User: The target is thioredoxin from Latilactobacillus: MIQTVTEQNIASFVQTQPLVILDFWADWCAPCRIMTPMITELHEQLADQFGLGTVDVEDQAALAEQYAIQSVPTLLIFKNGQATEKVTGAFPKEKLKRYLDKKIAEM
The starting nanobody is: QLQLVESGGGLVQAGGSLRLSCTASGSYTSMGWFRQGPGKEREFVAVILVEDDTTYYVDSVKGRFTISRDNAKNTLYLQMNSLKSEDTAVYYCAAQAPSNSIKAYWGKGTRVTVSS

Predicted complex (target, then binder):
Amino acid sequence: MIQTVTEQNIASFVQTQPLVILDFWADWCAPCRIMTPMITELHEQLADQFGLGTVDVEDQAALAEQYAIQSVPTLLIFKNGQATEKVTGAFPKEKLKRYLDKKIAEM
Amino acid sequence: QLQLVESGGGLVQAGGSLRLSCTASGSYTSMGWFRQGPGKEREFVAVILVEDDTTYYVDSVKGRFTISRDNAKNTLYLQMNSLKSEDTAVYYCAAQAPSNSIKAYWGKGTRVTVSS
């Protein structure tokens, strides 16, 4: 299950698993229409190996500002509750899967 | 500011075809099509990725619509075939610019009306 992330729940959510990924998106973001379904599908395939949350930047402008999110789509990577890297843009599914496998392996 | 100008809308009979164009005044990092039907929220239609021209469509238009672009003309196209009455909408081109990719730039829209 994918968590809708807000200012109110982000602190607890990023502590729920060793690897947590937040998908920053917007309704008007055409590349987000590729990226969000793709990472959702991969999360299902890789179940229990990372937490997945989604952040609507239109609703959560403060979170976007706090983490210096300057474009969408952006994945924000949390390792053991700490933000460690950002990846911007949409990717082919195979490239995204290799990236996720790498992040999982780094744990 | 990045400006987008759509064209190619009009009145067409069901089963017919139209080709929409969107010309951008400058550089963009993404561009895609959205539409808004009468009394409805704006919805995603299609996108093409600048990196590798990978395309993606909402399910309701798959196999009927084709998105493409001409980099020399800085223009995005939407070829719409086998049009149905539910395709009636104002069609908008949307883009993200390199200087500000947390916001969208929108065209003014082009109207498509599909009659039976």

Advisor: Every structure and binding effect discussed here is computed rather than measured.

User: With valine in place of the binder's Gln96, numbering each chain sequentially, would binding suffer?

Advisor: Yes, predicted binding suffers, so the starting nanobody remains the working design. Gln96, in the CDR3 loop, lies against target Trp28 and hydrogen-bonds to the backbone of target Val72. Valine's side chain cannot form that bond, though the mutant has no reliable pose to inspect.

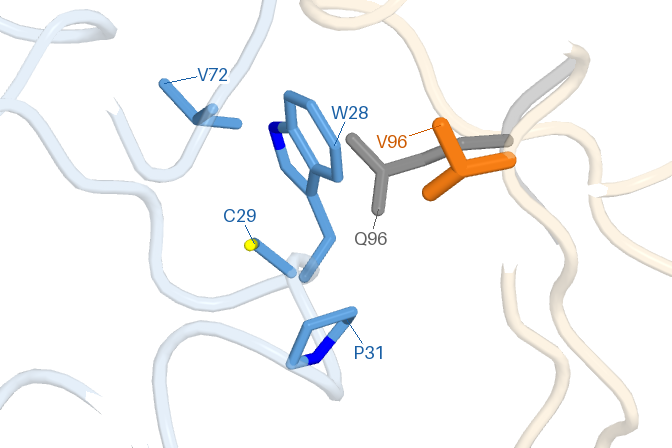
Valine (orange) in place of Gln96 (gray), overlaid on the earlier pose, with target Trp28 and Val72 (blue). These views use one predicted model apiece and draw its polar contacts as dashes; a bond that most other predictions lack is treated as absent in the text.

User: In what direction, if any, would glycine in place of Asn100 in CDR3 move binding?

Advisor: Sharply upward in the prediction, making this the working design. Asn100 has no stable contact, and glycine only grazes target Gln70. Binder Phe44, Gln96 and Ile102 gain packing against target Ile34, Val72 and Trp28 respectively, while binder Ser101 and Ile102 lose backbone hydrogen bonds. The loop may be settling differently.

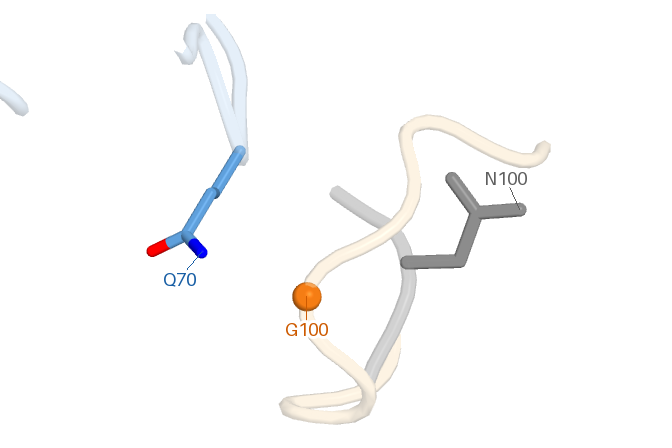
Glycine in place of Asn100 near target Gln70, with the old binder overlaid on the new pose.

User: Could asparagine in place of Gln96, with serine in place of Ala97, boost binding?

Advisor: No, predicted binding falls steeply. The shorter asparagine keeps the hydrogen bond to target Val72 but stops packing against it and Trp28, while position 97 makes no lasting contact either way. Lost packing may matter, but the replacements cannot be judged separately.

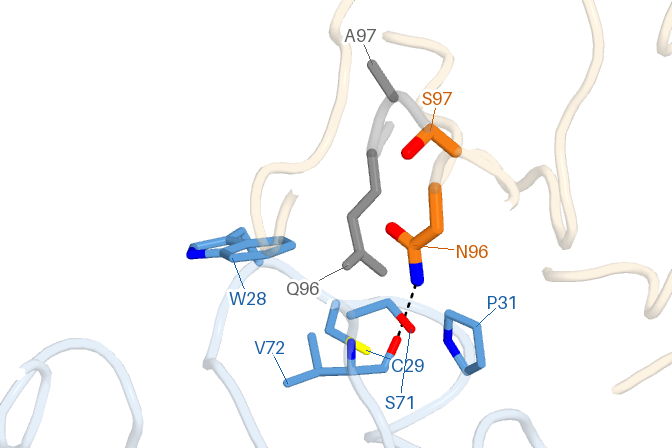
Asparagine and serine in place of Gln96 and Ala97, with target Trp28 and Val72.

User: Can a mutant with leucine in place of Thr54 and tyrosine in place of Ser101 out-bind the working design?

Advisor: Yes, it is predicted to, and both replacements carry forward. In CDR2, Leu54 reaches target Pro92, whereas threonine has no regular partner. Tyr101, like serine, merely brushes target Gln70. The new hydrophobic contact is a plausible cause, although neither replacement is tested alone.

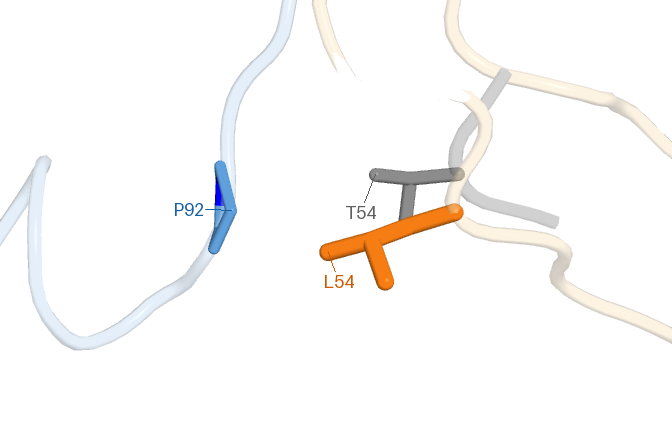
Leucine in place of Thr54, with target Pro92.

User: If asparagine went back in place of Gly100, would binding suffer?

Advisor: No, it is expected to hold steady, and glycine stays. Both residues just skim target Gln70. The contacts do not explain why glycine's earlier advantage is absent in this background.

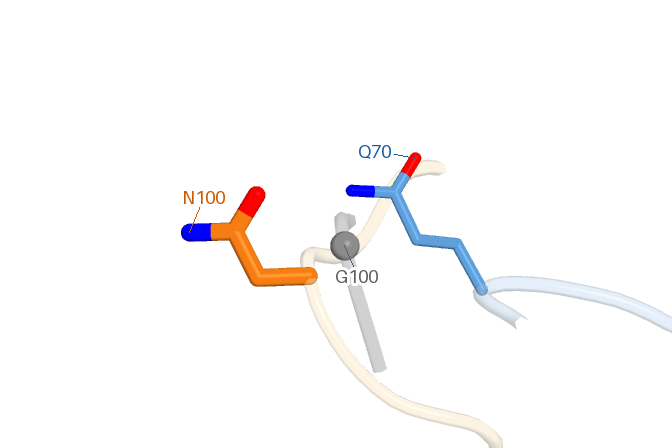
Asparagine in place of Gly100, with target Gln70.

User: Which way, if any, would methionine in place of Leu49 and lysine in place of Ile102 move binding?

Advisor: Far downward, by prediction. CDR3's Ile102 nestles among target Trp28, Val57, Ile69, Gln70 and Ser71, and lysine trades all that for a salt bridge to target Glu65. In CDR2, position 49 shifts from target Ala90 and Phe91 to Pro31. The charge pair apparently cannot repay the lost packing, though either replacement could be responsible.

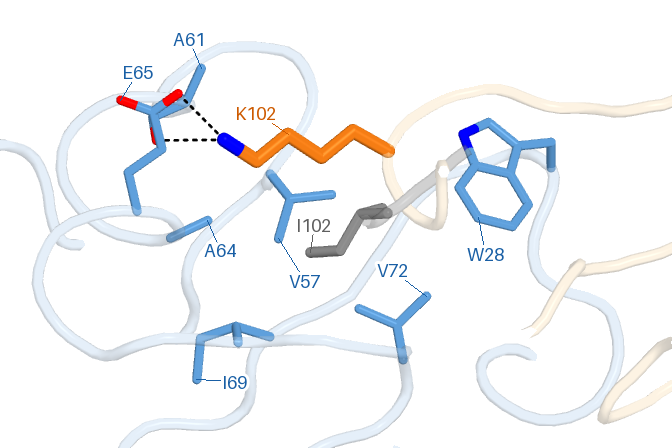
Lysine in place of Ile102, with target Trp28, Val57, Glu65 and Ile69.

User: Could isoleucine in place of Leu49 strengthen binding?

Advisor: No, it is predicted to weaken it. Leucine touches target Ala90 and Phe91, while isoleucine keeps only Ala90. Branching nearer the backbone seems to suit this target loop less well.

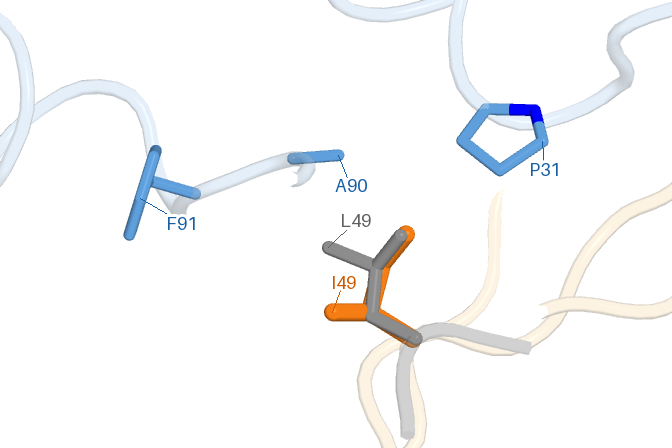
Isoleucine in place of Leu49, with target Ala90 and Phe91.

User: Can the mutant with isoleucine in place of Gln96 out-bind the working design?

Advisor: No, its computed binding falls far short. Isoleucine meets target Trp28, Cys29 and Pro31 but gives up both packing and hydrogen bonding with Val72. Nonpolar contact appears a poor substitute for that polar anchor.

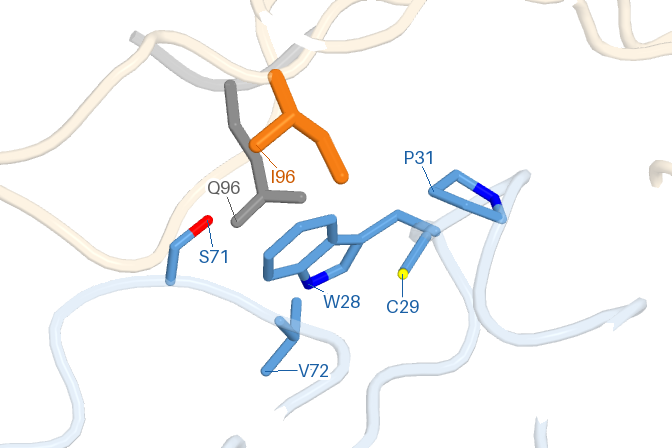
Isoleucine in place of Gln96, with target Trp28, Cys29, Pro31 and Val72.

User: Would binding suffer with leucine in place of Gln96?

Advisor: Yes, a large loss is predicted. Leucine is close to glutamine in size and rests against target Trp28 and Pro31, but it has no amide to bond with the target's Val72 backbone.

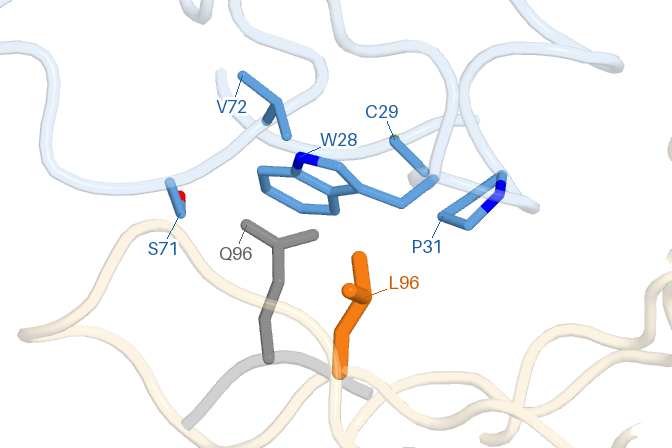
Leucine in place of Gln96, with target Trp28, Pro31 and Val72.

User: In what direction, if any, would methionine in place of Ile102 shift binding?

Advisor: Steeply downward, as modelled. Methionine retains target Val57, Ile69, Gln70 and Ser71 and adds Val72, but loses Trp28. This hollow probably demands a particular shape as well as hydrophobicity.

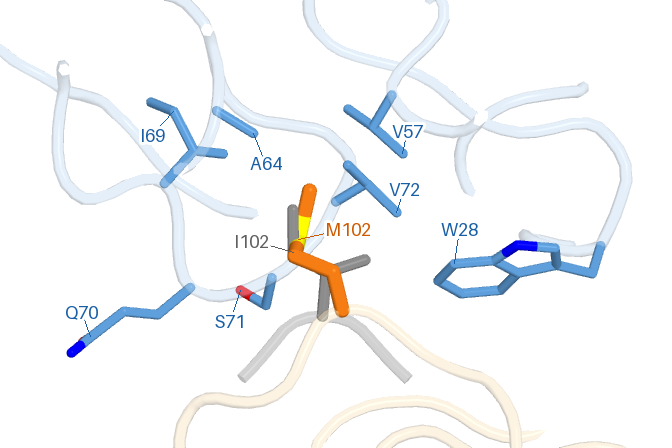
Methionine in place of Ile102, with target Trp28, Val57, Ile69 and Val72.

User: Could isoleucine in place of Val47, plus phenylalanine in place of Leu54, raise affinity?

Advisor: No, predicted affinity drops greatly. Val47, at the start of CDR2, fits against the target's helical Ala30, Pro31 and Ile34. Isoleucine loses the Ile34 contact, while phenylalanine leaves target Pro92 for Ile34. Either enlargement could disturb the fit.

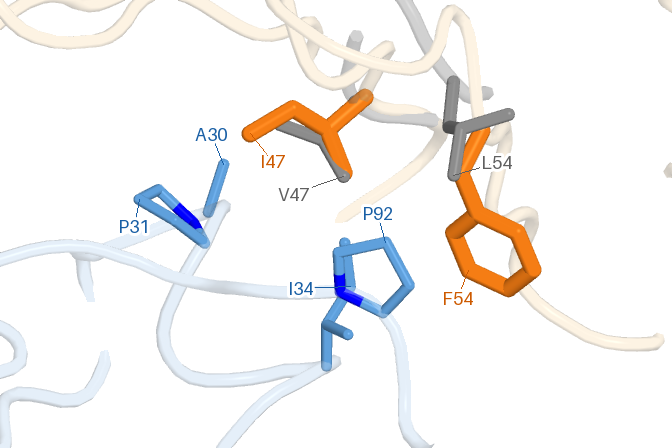
Isoleucine and phenylalanine in place of Val47 and Leu54, with target Ala30, Pro31, Ile34 and Pro92.

User: With isoleucine in place of Met31, can the nanobody out-bind the working design?

Advisor: Yes, the prediction says it can, and this becomes the working design. Neither residue, at the end of CDR1, consistently touches the target, so contacts do not explain the gain. This position usually faces a nanobody's core, so the effect may be indirect.

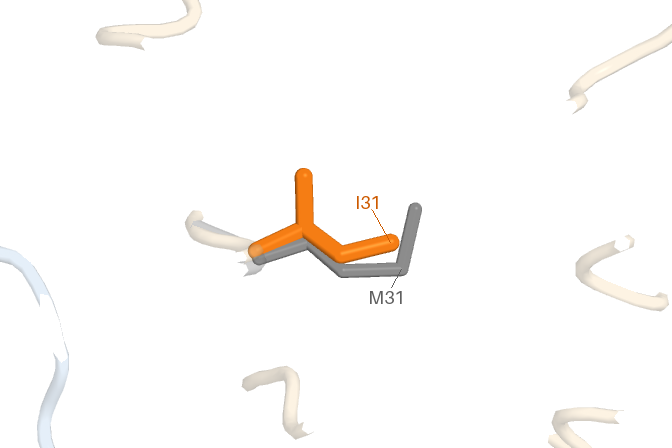
Isoleucine in place of Met31, with no target residue near enough to draw.

User: In this background, would valine in place of Gln96 hurt binding?

Advisor: Yes, modelled binding suffers badly. Valine touches target Pro31 but forfeits the Trp28 packing and Val72 hydrogen bond, probably being too short and nonpolar. Binder Val47 also loses target Pro31.

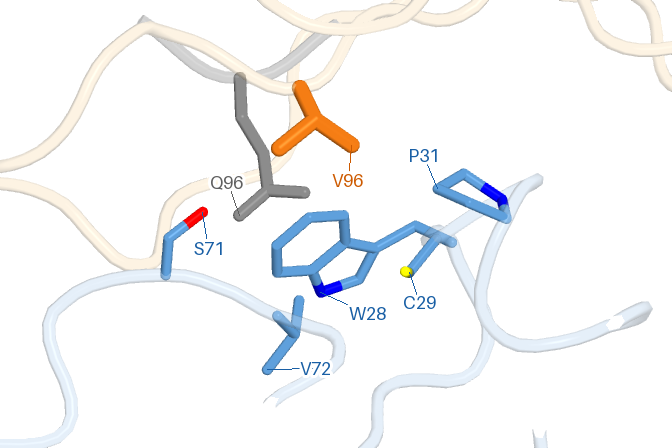
Valine in place of Gln96, with target Trp28, Pro31 and Val72.

User: Where, if anywhere, would tyrosine in place of Ile102 take binding?

Advisor: A long way down, according to the prediction. Tyrosine keeps target Trp28, Val57 and Ile69, reaches Ala64 and forms a backbone hydrogen bond with Gln70, but no longer packs against Gln70 or Ser71. Its ring may be too bulky to sit as isoleucine does.

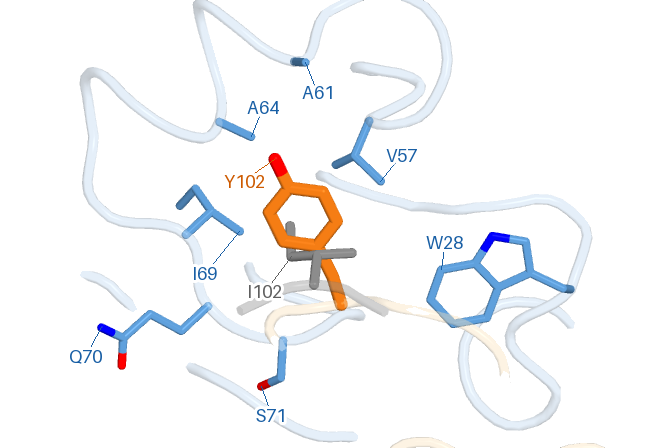
Tyrosine in place of Ile102, with target Trp28, Ala64, Gln70 and Ser71.

User: Could arginine in place of Gly100 boost binding?

Advisor: No, binding is expected to stay level, so glycine remains. Arginine also only grazes target Gln70, suggesting a peripheral position with room for bulk and charge.

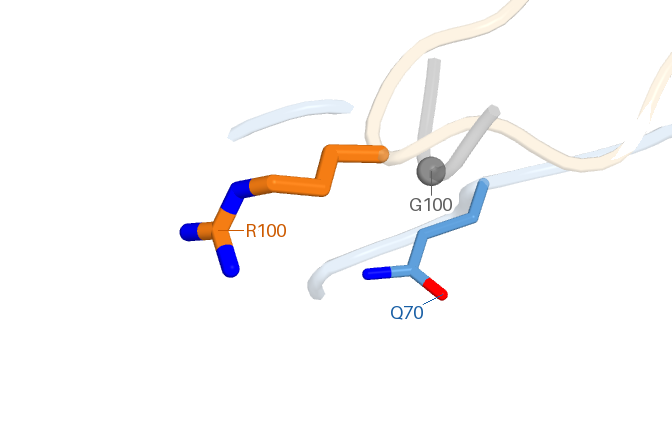
Arginine in place of Gly100, with target Gln70.

User: Can a mutant with glutamate in place of Val47 and phenylalanine in place of Tyr101 beat the working design?

Advisor: No, predicted binding falls far short. There is no dependable pose from which to read contacts. A charge facing target Ala30, Pro31 and Ile34 is plausibly costlier than losing a peripheral hydroxyl, but the effects are not separated.

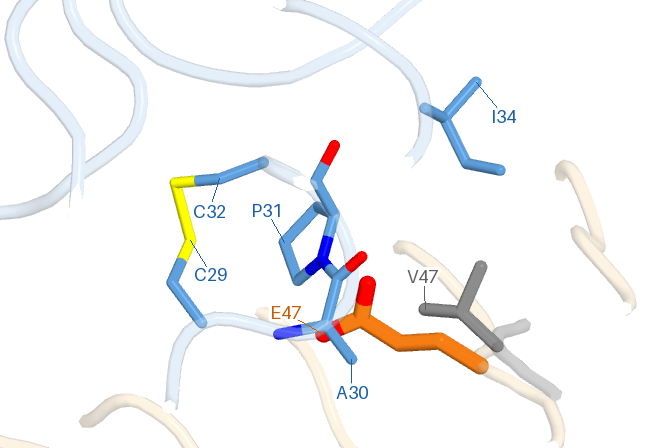
Glutamate in place of Val47, overlaid on the earlier pose, with target Ala30, Pro31 and Ile34.

User: Would binding suffer with isoleucine in place of Val47 and lysine in place of Tyr56?

Advisor: Yes, the computed loss is large. Isoleucine keeps valine's partners, and lysine, on the strand leaving CDR2, keeps tyrosine's contact with target Ile34 while adding Arg33. Those neighboring positive charges could repel, though this pair cannot establish that.

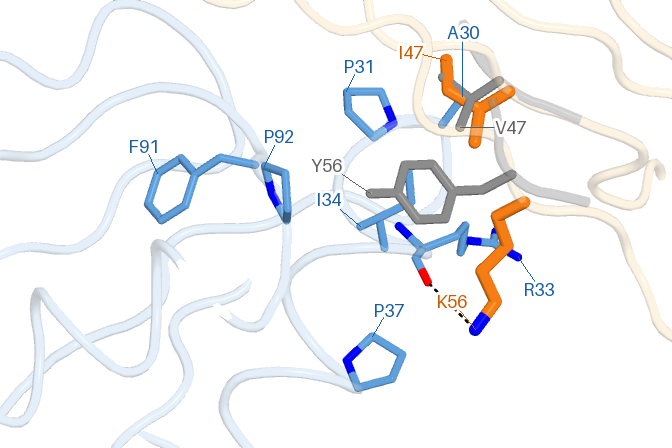
Isoleucine and lysine in place of Val47 and Tyr56, with target Ala30, Pro31, Arg33 and Ile34.

User: In what direction, if any, would isoleucine in place of Val47 move binding by itself?

Advisor: Strongly downward in the prediction. Both residues contact target Ala30, Pro31 and Ile34, so the partners offer no explanation, though the extra carbon may crowd the helix. This replacement could account for both earlier losses that include it, leaving Phe54 and Lys56 in the binder unjudged.

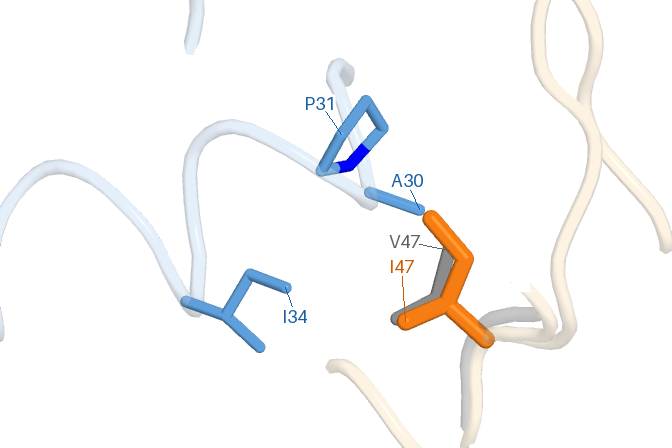
Isoleucine in place of Val47, with target Ala30, Pro31 and Ile34.

User: Could leucine in place of Gln96 improve binding now that the binder carries Ile31?

Advisor: No, a steep decline is again predicted. Leucine contacts target Trp28 and Pro31 without the Val72 hydrogen bond. Binder Ile102 also loses target Val57 and Ser71, suggesting that glutamine helps position the loop.

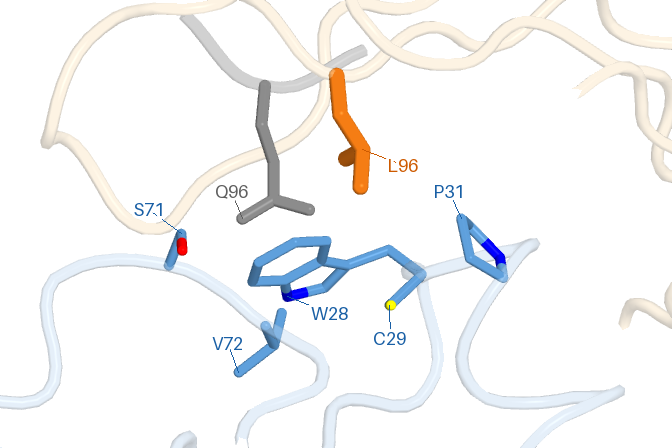
Leucine in place of Gln96, with target Trp28, Pro31, Ser71 and Val72.

User: Which design comes out best overall?

Advisor: The best has isoleucine in place of Met31, leucine in place of Thr54, glycine in place of Asn100 and tyrosine in place of Ser101. It is predicted to bind far better than the start, with a confidently modelled interface.

Its sequence is: QLQLVESGGGLVQAGGSLRLSCTASGSYTSIGWFRQGPGKEREFVAVILVEDDLTYYVDSVKGRFTISRDNAKNTLYLQMNSLKSEDTAVYYCAAQAPSGYIKAYWGKGTRVTVSS

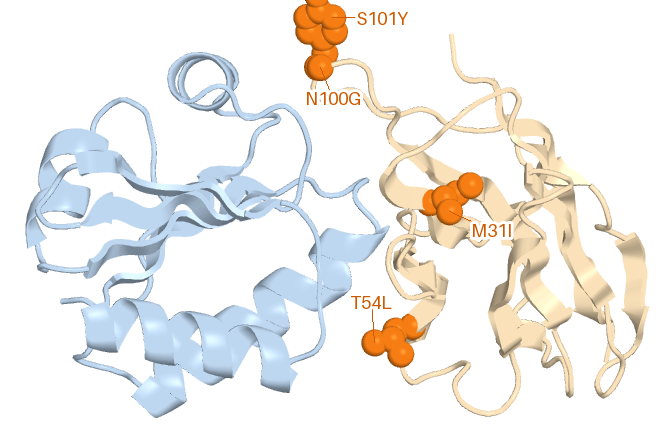
The final complex, with the target pale blue, the binder pale orange and side chains that differ from the start as orange spheres.

User: What does this target want from a binder?

Advisor: The predictions favor a closely fitted, largely hydrophobic surface with a polar anchor. Binder Gln96 supplies that anchor, with an amide that bonds to the target's Val72 backbone and enough length to lie against Trp28. Compact, branched Ile102 fills the space among target Trp28, Val57 and Ile69 through Ser71, while small Val47 fits target Ala30, Pro31 and Ile34.

Around them, binder Leu49 covers target Ala90, and binder Leu54 meets target Pro92. The binder's aromatic Phe34, Phe44, Tyr56 and Trp106 line the target stretch from Trp28 to Ile34, though none is varied alone. In the binder, position 100 tolerates glycine, asparagine or arginine in the later designs, and isoleucine is favored over methionine at 31 without direct contact.

The predictions argue against aliphatic residues at binder position 96, isoleucine at 47 or 49, and methionine or tyrosine at 102. Charges at 47 and 102 also look unfavorable, although that evidence comes only from paired replacements.